The target is a START-like domain-containing protein from Bacteroidales.

Target sequence: MTKEKFHIEYDMRNTPVAMLWSYISTAYGLKEWFADNARQTGKEVVLDWNGVEQTVQIVAIRTDKFVRYHWAEENDKSYFELRISQSELTDGTMLTVTDFAEPDDVEEAKDLWNYQIETLQRILGCV

Starting nanobody (VHH), numbered sequentially rather than by an antibody scheme: QVQLVESGGGLVQAGGSLRLSCAASGFTGGYYRFRWYRQAPGKEREWVAAINVFLGIPYYADSVKGRFTISRDNAKNTVYLQMNSLKPEDTAVYYCNVKEMNLLRVENSYWGQGTQVTVSA

Predicted starting complex, target first:
């Protein structure tokens, strides 16, 4: 079954871009909200959830703009992406998540992202 | 090795109810997501319901919302599908599926042998 691409936008309020960038683009940042633990060697980041390690590869990155991760064991071109932008309406910082899931999994994938991003928002003082 | 055993299928009249069970064993670490699928003769297998073990949230296909309820017994690694207000179009082999996952990525997928549900008019 072909995976469906989806996007979720989050209001990060007045979080400085450089601060948000450090949390989404480094293992040191990712282990605070995204995974239970994380370590990085070059373009590979090893993430740990409940004792299960997974490797992602940084496949595209632009400082203070976006980082795109590919699950190393997947044989397709799917990825997830964390993108920073500024809202013209609020002049605040926005975080856009892009991900892929089978159509039947998209609703659950969004709920999981919401859970993860709420943790990041609490750490950054956005909520 | 992960093994899944479905039970609870049978013959029932339209408007009736059945409760399916999926007993799972052989798990190692990680998180597991339980799902029900069904396949009618000559049709593709279709998703029916899922439950996220981490969040505890159930999800349903539109065709069964309000009639079917998925639930789990964490202590026994068993998932149930309560099927109410059954219709002849619910007739199918029902399969339990488990996906082994980290929080967001599916690692492995396991299938049971299926249990037949037949709904007569």
């Amino acid at each position: 079954m072909t995976k469906e691409k989806f996007h979720i936008e989050y209001d990060m309020r007045n979080t400085p871009v450089a601060m948000l960038w450090s949390y989404i683009s480094t293992a040191y940042g990712l282990k605070e909200w995204f995974a239970d633990n994380a370590r990085q060697t070059g373009k590979e980041v090893v993430l740990d959830w409940n004792g299960v390690e997974q490797t992602v590869q940084i496949v595209a990155i632009r400082t203070d703009k976006f980082v795109r991760y590919h699950w190393a064991e997947e044989n397709d071109k799917s990825y997830f992406e964390l993108r920073i932008s500024q809202s013209e309406l609020t002049d605040g910082t926005m975080l856009t998540v892009t991900d892929f899931a089978e159509p039947d999994d998209v609703e659950e994938a969004k709920d999981l992202w919401n859970y993860q991003i709420e943790t990041l928002q609490r750490i950054l003082g956005c909520v | 090795q992960v093994q899944l055993v479905e039970s609870g299928g049978g013959l029932v009249q339209a408007g009736g109810s059945l409760r399916l069970s999926c007993a799972a064993s052989g798990f190692t670490g990680g998180y597991y997501r339980f799902r029900w699928y069904r396949q009618a003769p000559g049709k593709e297998r279709e998703w029916v319901a899922a439950i996220n073990v981490f969040l505890g949230i159930p999800y349903y296909a539109d065709s069964v919302k309000g009639r079917f309820t998925i639930s789990r017994d964490n202590a026994k690694n068993t998932v149930y599908l309560q099927m109410n207000s059954l219709k002849p179009e619910d007739t199918a082999v029902y399969y339990c599926n488990v996906k082994e996952m980290n929080l967001l990525r599916v690692e492995n997928s396991y299938w049971g042998q299926g249990t037949q549900v037949t709904v007569s008019a």

All structures and binding outcomes here are predictions drawn from a modeled interface, and none is a measurement.

## Trial 1: G30Y + E107Q

With G30Y in CDR1 and E107Q in CDR3, predicted binding is essentially unchanged, and the starting design remains the baseline. The new tyrosine rests against target N50, which the glycine only grazed. Binder Q107 no longer places a negative charge near target E73, but it also gives up the glutamate's hydrogen bond to target Q54. Elsewhere, binder Y31 leaves target N50 and binder L103 leaves target L112. The gains and losses may simply cancel.

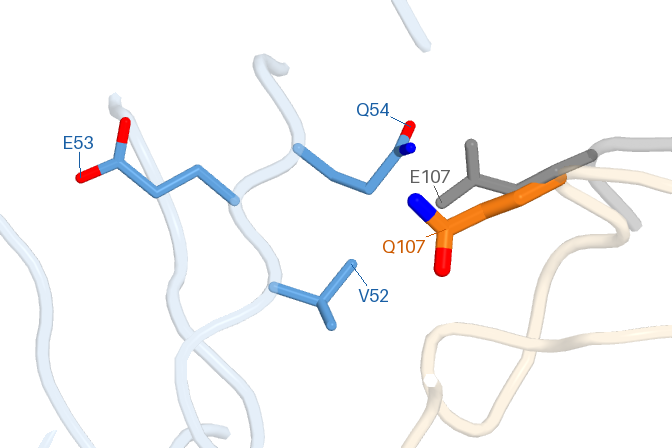
E107Q beside target V52, E53 and Q54, with the old side chain in gray, the new one in orange and target residues in blue. Each close-up shows one of several predicted models, with close polar atoms joined by dashes; the text counts only contacts that most of the models share.

## Trial 2: Y59F + L103P

Y59F in CDR2 and L103P in CDR3 together reduce predicted binding, so neither is kept. In the baseline, binder Y59 lies against target E107 and E108 and hydrogen-bonds to D111, while binder L103 touches target W49, L112 and Q116. The variant cannot be placed reliably, so its contacts are unknown. Phenylalanine lacks the hydroxyl for that hydrogen bond and proline restricts the loop's backbone, and either could be responsible.

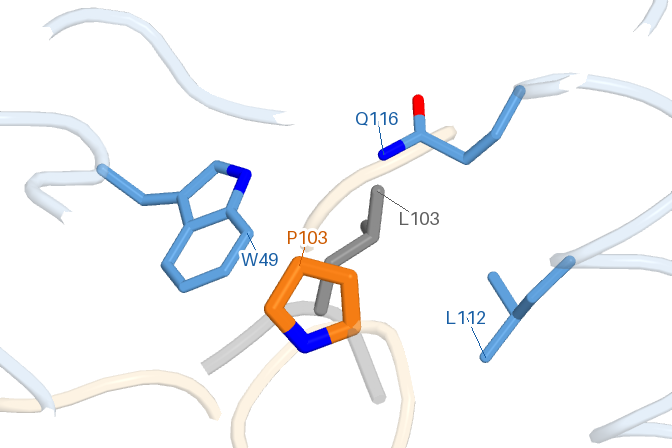
L103P with target W49, L112 and Q116.

## Trial 3: L55F + Y59M

The CDR2 pair L55F + Y59M scores below the baseline and is dropped. Binder L55 normally sits against target D111, L112 and Y115, on a helix. The model finds no dependable binding position for the variant. A phenyl ring may be too bulky for the leucine's place, and methionine cannot reproduce the hydrogen bond from binder Y59 to target D111, but the two effects cannot be separated.

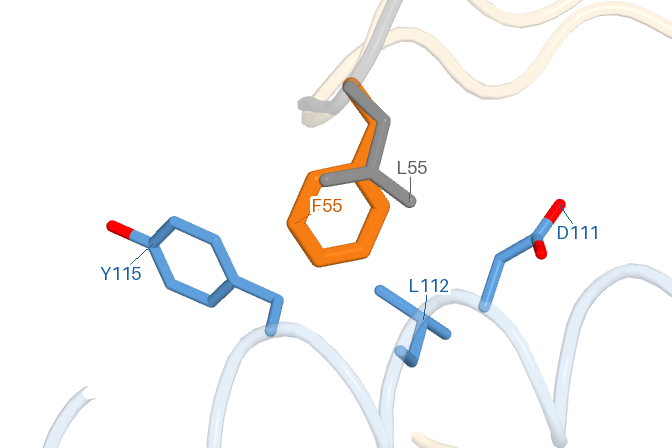
L55F near target D111, L112 and Y115, with the variant laid onto the earlier design's pose.

## Trial 4: N52D

N52D, in CDR2, is expected to hurt binding, and the asparagine stays. Binder N52 touches target E108 and hydrogen-bonds to it. Aspartate is almost the same shape, but it replaces an amide that can donate a hydrogen bond with a negative charge. The variant's placement is uncertain, though repulsion from the target's glutamate is a likely explanation.

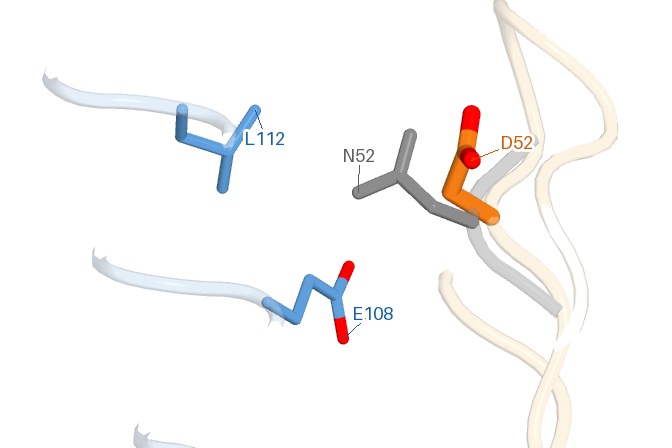
N52D near target E108 and L112, with the variant laid onto the earlier design's pose.

## Trial 5: R105Y

Predicted affinity is higher with R105Y in CDR3, and this variant becomes the baseline. The arginine formed salt bridges with target E73 and E74, hydrogen-bonded to Q54 and leaned on W71. The tyrosine gives up the salt bridges, but lies against target Q54, W71 and E74 and hydrogen-bonds to E74. A broad ring with a polar tip seems to suit this patch better than a flexible cation, perhaps because salt bridges on an exposed loop must compete with water.

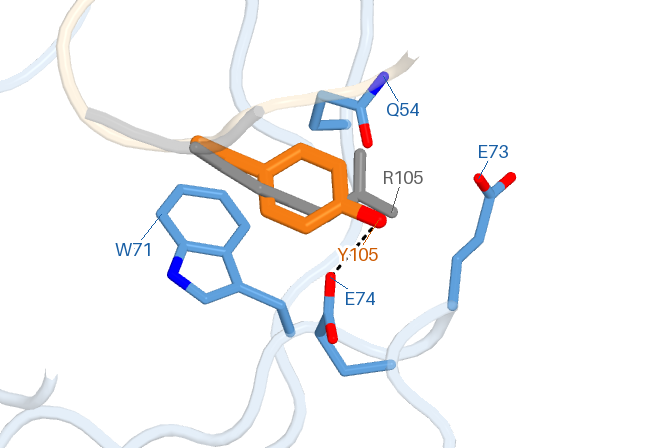
R105Y with target Q54, W71, E73 and E74.

## Trial 6: L55I

L55I in CDR2 lowers predicted affinity and is not carried forward. Isoleucine reaches the same target residues as leucine, D111, L112 and Y115, but the nanobody shifts on the target. In CDR3, binder L104 loses target F34 and W113, and binder Y105 comes away from target Q54. Isoleucine branches closer to the backbone, and that small difference in shape may be enough to unseat a different loop.

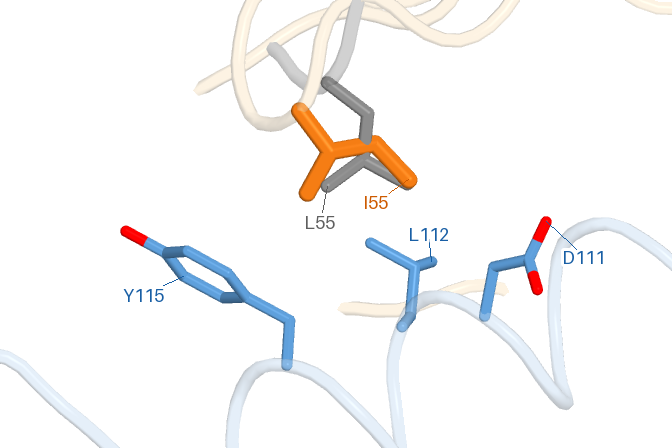
L55I with target D111, L112 and Y115.

## Trial 7: I57K + L103G

Combining I57K in CDR2 with L103G in CDR3 improves predicted binding, and both enter the baseline. Binder I57 only brushed target D111, whereas the lysine forms a salt bridge with it. Binder L103 lay against target W49 and Q116, and the glycine keeps only a faint touch on W49. Binder N102 gains contact with target V52, while binder R33 stops packing against target D105 and binder E107 against target Q54. The new charge pair is a plausible source of the gain, but glycine may also let CDR3 settle differently, and neither mutation is tried alone.

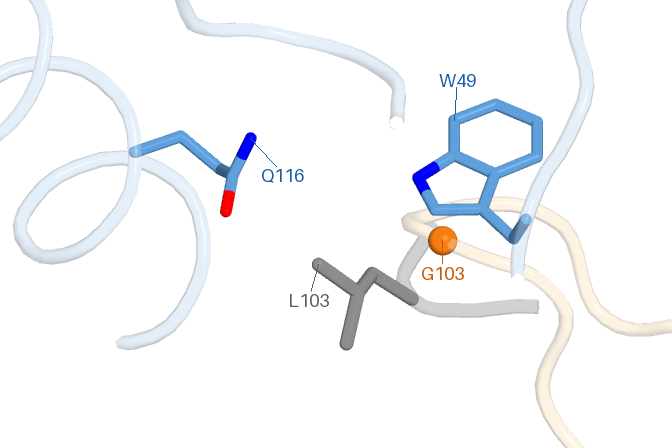
L103G with target W49 and Q116.

## Trial 8: Y31F

Predicted binding is reduced by Y31F in CDR1, so the tyrosine is retained. In the current baseline, binder Y31 scarcely reaches target L112. Phenylalanine makes fuller contact with that leucine, and binder K57 now also packs against target D111. These contacts look favorable and do not explain the result.

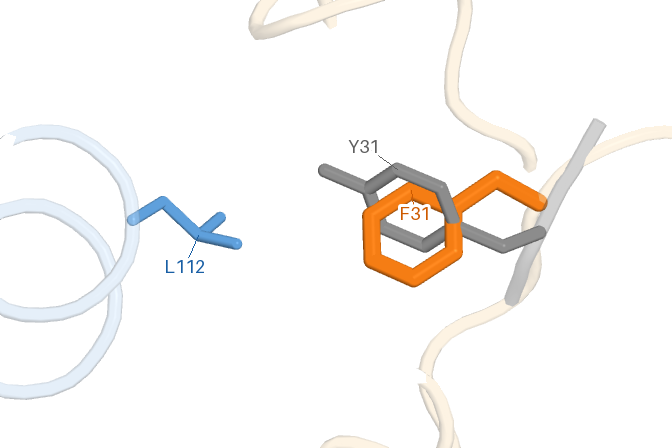
Y31F with target L112.

## Trial 9: Y59T + L104I

The variant with Y59T in CDR2 and L104I in CDR3 scores below the baseline and is set aside. Binder Y59 spans target E107, E108 and D111 and hydrogen-bonds to D111, but the much shorter threonine makes no lasting contact. Binder L104 nestles among target F34, L112, W113 and Q116. Isoleucine keeps F34 and W113 and picks up W71, but loses L112 and Q116. Both mutations loosen contact with the same target helix, so either could contribute.

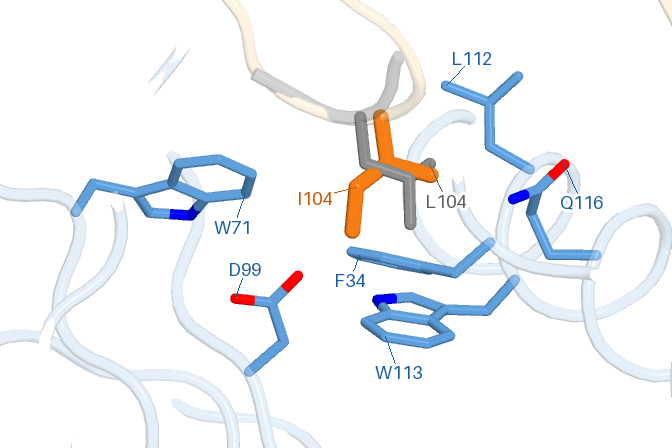
L104I with target F34, W71, D99, L112, W113 and Q116.

## Trial 10: G30D + F54L

G30D in CDR1 and F54L in CDR2 are expected to help as a pair, and the baseline takes both. The aspartate lies against target W49, where the glycine had no consistent contact. Leucine keeps the phenylalanine's contact with target Y115, suggesting that this spot does not require an aromatic ring. Binder R35 gains a salt bridge with target E108, while binder K99 loses its bridge to target E102. The benefit cannot be assigned to one mutation.

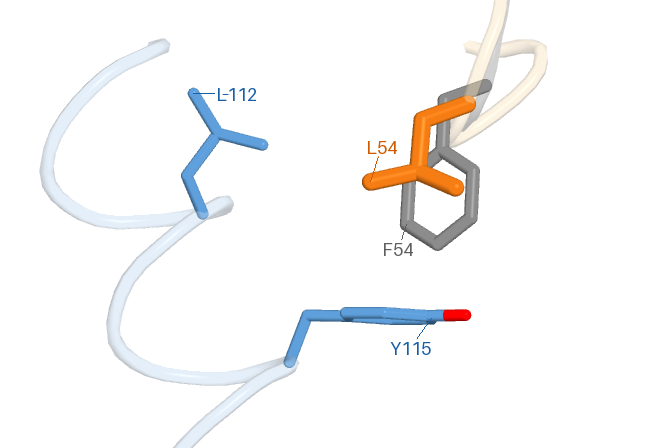
F54L with target L112 and Y115.

## Trial 11: L104F

With L104F in CDR3, predicted affinity is lower, and the baseline keeps its leucine. The ring touches the same target residues, F34, L112, W113 and Q116, but the salt bridge between binder R35 and target E108 disappears. This largely hydrophobic site may be sensitive to shape, with a larger side chain fitting only at a cost elsewhere. That would also agree with the isoleucine result in trial 9.

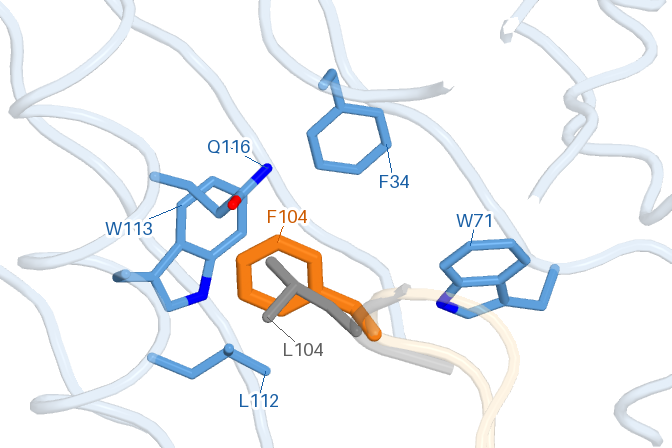
L104F with target F34, W71, L112, W113 and Q116.

## Trial 12: N52Y + Y105V

N52Y in CDR2 plus Y105V in CDR3 scores far below the baseline, and both are discarded. No trustworthy model of the bound variant emerges. Tyrosine may crowd the spot where the small binder N52 hydrogen-bonds to target E108. Valine has neither the ring that binder Y105 lays against target Q54, W71 and E74 nor the hydroxyl to bond with E74. How the loss divides between them is unknown.

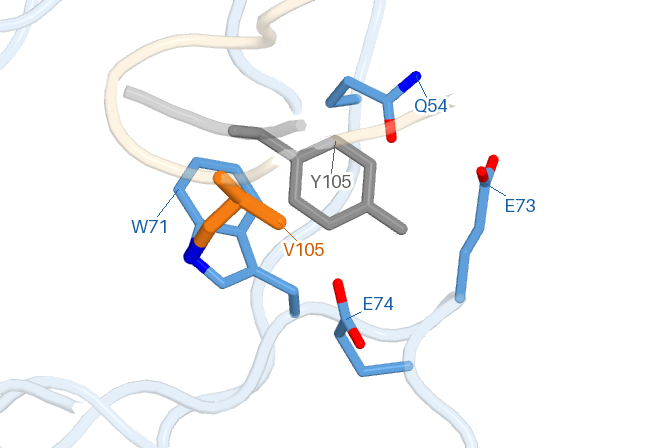
Y105V with target Q54, W71, E73 and E74.

## Trial 13: N102T

Predicted binding is improved by N102T in CDR3, which joins the baseline. The asparagine touched target W49 and V52, and threonine keeps these and adds Q54. All lie on the target's strands. Threonine's compact, branched side chain carries a methyl group and may fit this partly nonpolar surface more closely than an amide does.

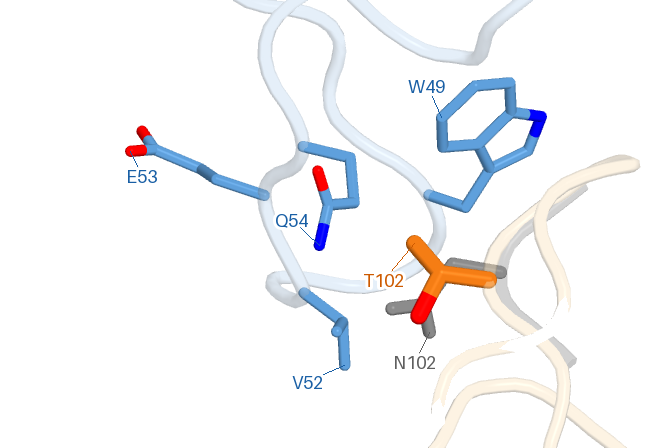
N102T with target W49, V52, E53 and Q54.

## Trial 14: R35Y

R35Y, at the end of CDR1, sharply reduces predicted binding and is not adopted. Binder R35 forms salt bridges with target D104, D105 and E108 and hydrogen-bonds to the backbone of D104. Tyrosine still touches target D105 and hydrogen-bonds to it and to E108, but it has no charge and loses D104. Neutral hydrogen bonds appear to be a poor substitute for a cation in this dense cluster of acids.

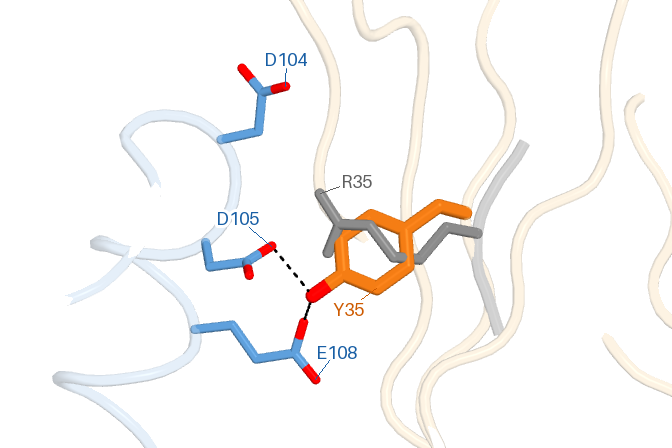
R35Y with target D104, D105 and E108.

## Trial 15: L55P

Predicted affinity is much lower with L55P in CDR2, so the baseline stands. The leucine's contacts with target D111, L112 and Y115 vanish, and proline makes no stable ones in their place. Its ring folds back onto the backbone and may also distort the loop. Taken with trials 3 and 6, this suggests the site depends on leucine's particular reach and shape.

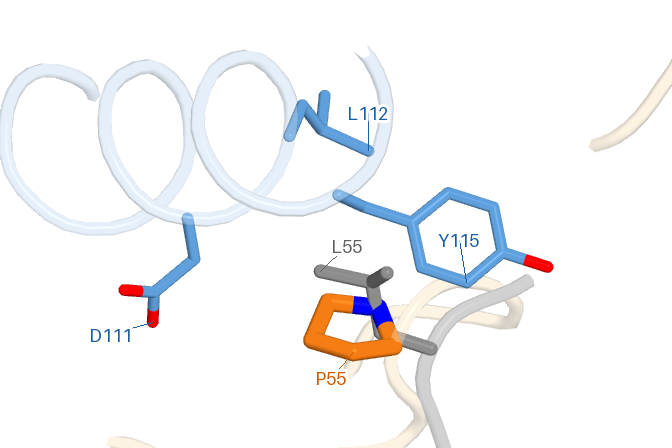
L55P with target D111, L112 and Y115.

## Trial 16: Y105R

Y105R restores the original CDR3 residue and is expected to hurt binding, so the tyrosine stays. Arginine regains the salt bridges with target E73 and E74 and the hydrogen bond to Q54, and it touches W71 and E74. However, the ring's packing against target Q54 is gone, and binder K99 loses its salt bridge with target D105. The preference seen in trial 5 thus holds after several other mutations.

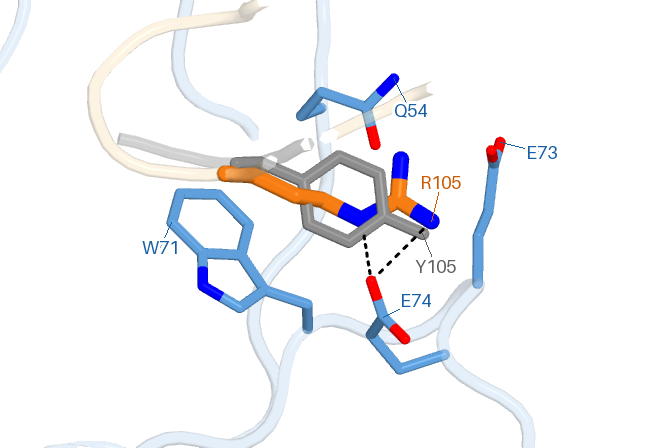
Y105R with target Q54, W71, E73 and E74.

## Final design

The best design is the baseline from trial 13, carrying G30D + F54L + I57K + N102T + L103G + R105Y. Its predicted binding is far better than the starting nanobody's, and its interface is modeled with confidence.

Final sequence: QVQLVESGGGLVQAGGSLRLSCAASGFTGDYYRFRWYRQAPGKEREWVAAINVLLGKPYYADSVKGRFTISRDNAKNTVYLQMNSLKPEDTAVYYCNVKEMTGLYVENSYWGQGTQVTVSA

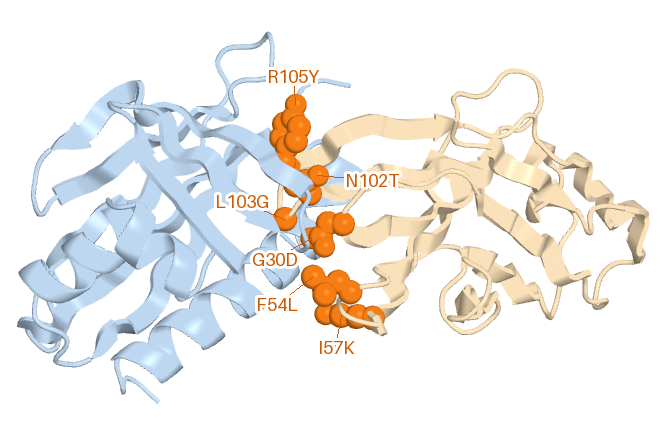
The final complex, with the target in pale blue, the binder in pale orange and side chains that differ from the start as orange spheres.

## What the target wants

The predictions favor positive charge facing the target's acidic helical surface. Binder R35, R33 and K99 pair with the cluster of target D104, D105 and E108, and binder K57 pairs with target D111. Of these, only R35 is tested alone, and losing its charge is very costly. Neutral hydrogen-bond donors fill in around them, with binder N52 at target E108, Y59 at D111 and framework Y37 at D104. Every replacement of binder Y59 fares worse, although always alongside another mutation.

At the hydrophobic sites the models favor leucine, with binder L55 against target L112 and Y115, and binder L104 among target F34, L112 and W113. Toward the strands they prefer a compact threonine at binder position 102 and a tyrosine at 105, against target Q54, W71 and E74. Binder D30, L54 and G103 are compatible with good predicted binding, but each arrives as part of a pair.

The predictions argue against an acid at binder position 52, a neutral aromatic at 35, removal of the Y31 hydroxyl, and even conservative swaps at 55 or 104. They also caution against answering every target acid with a cation, since tyrosine outscores arginine beside target E73 and E74.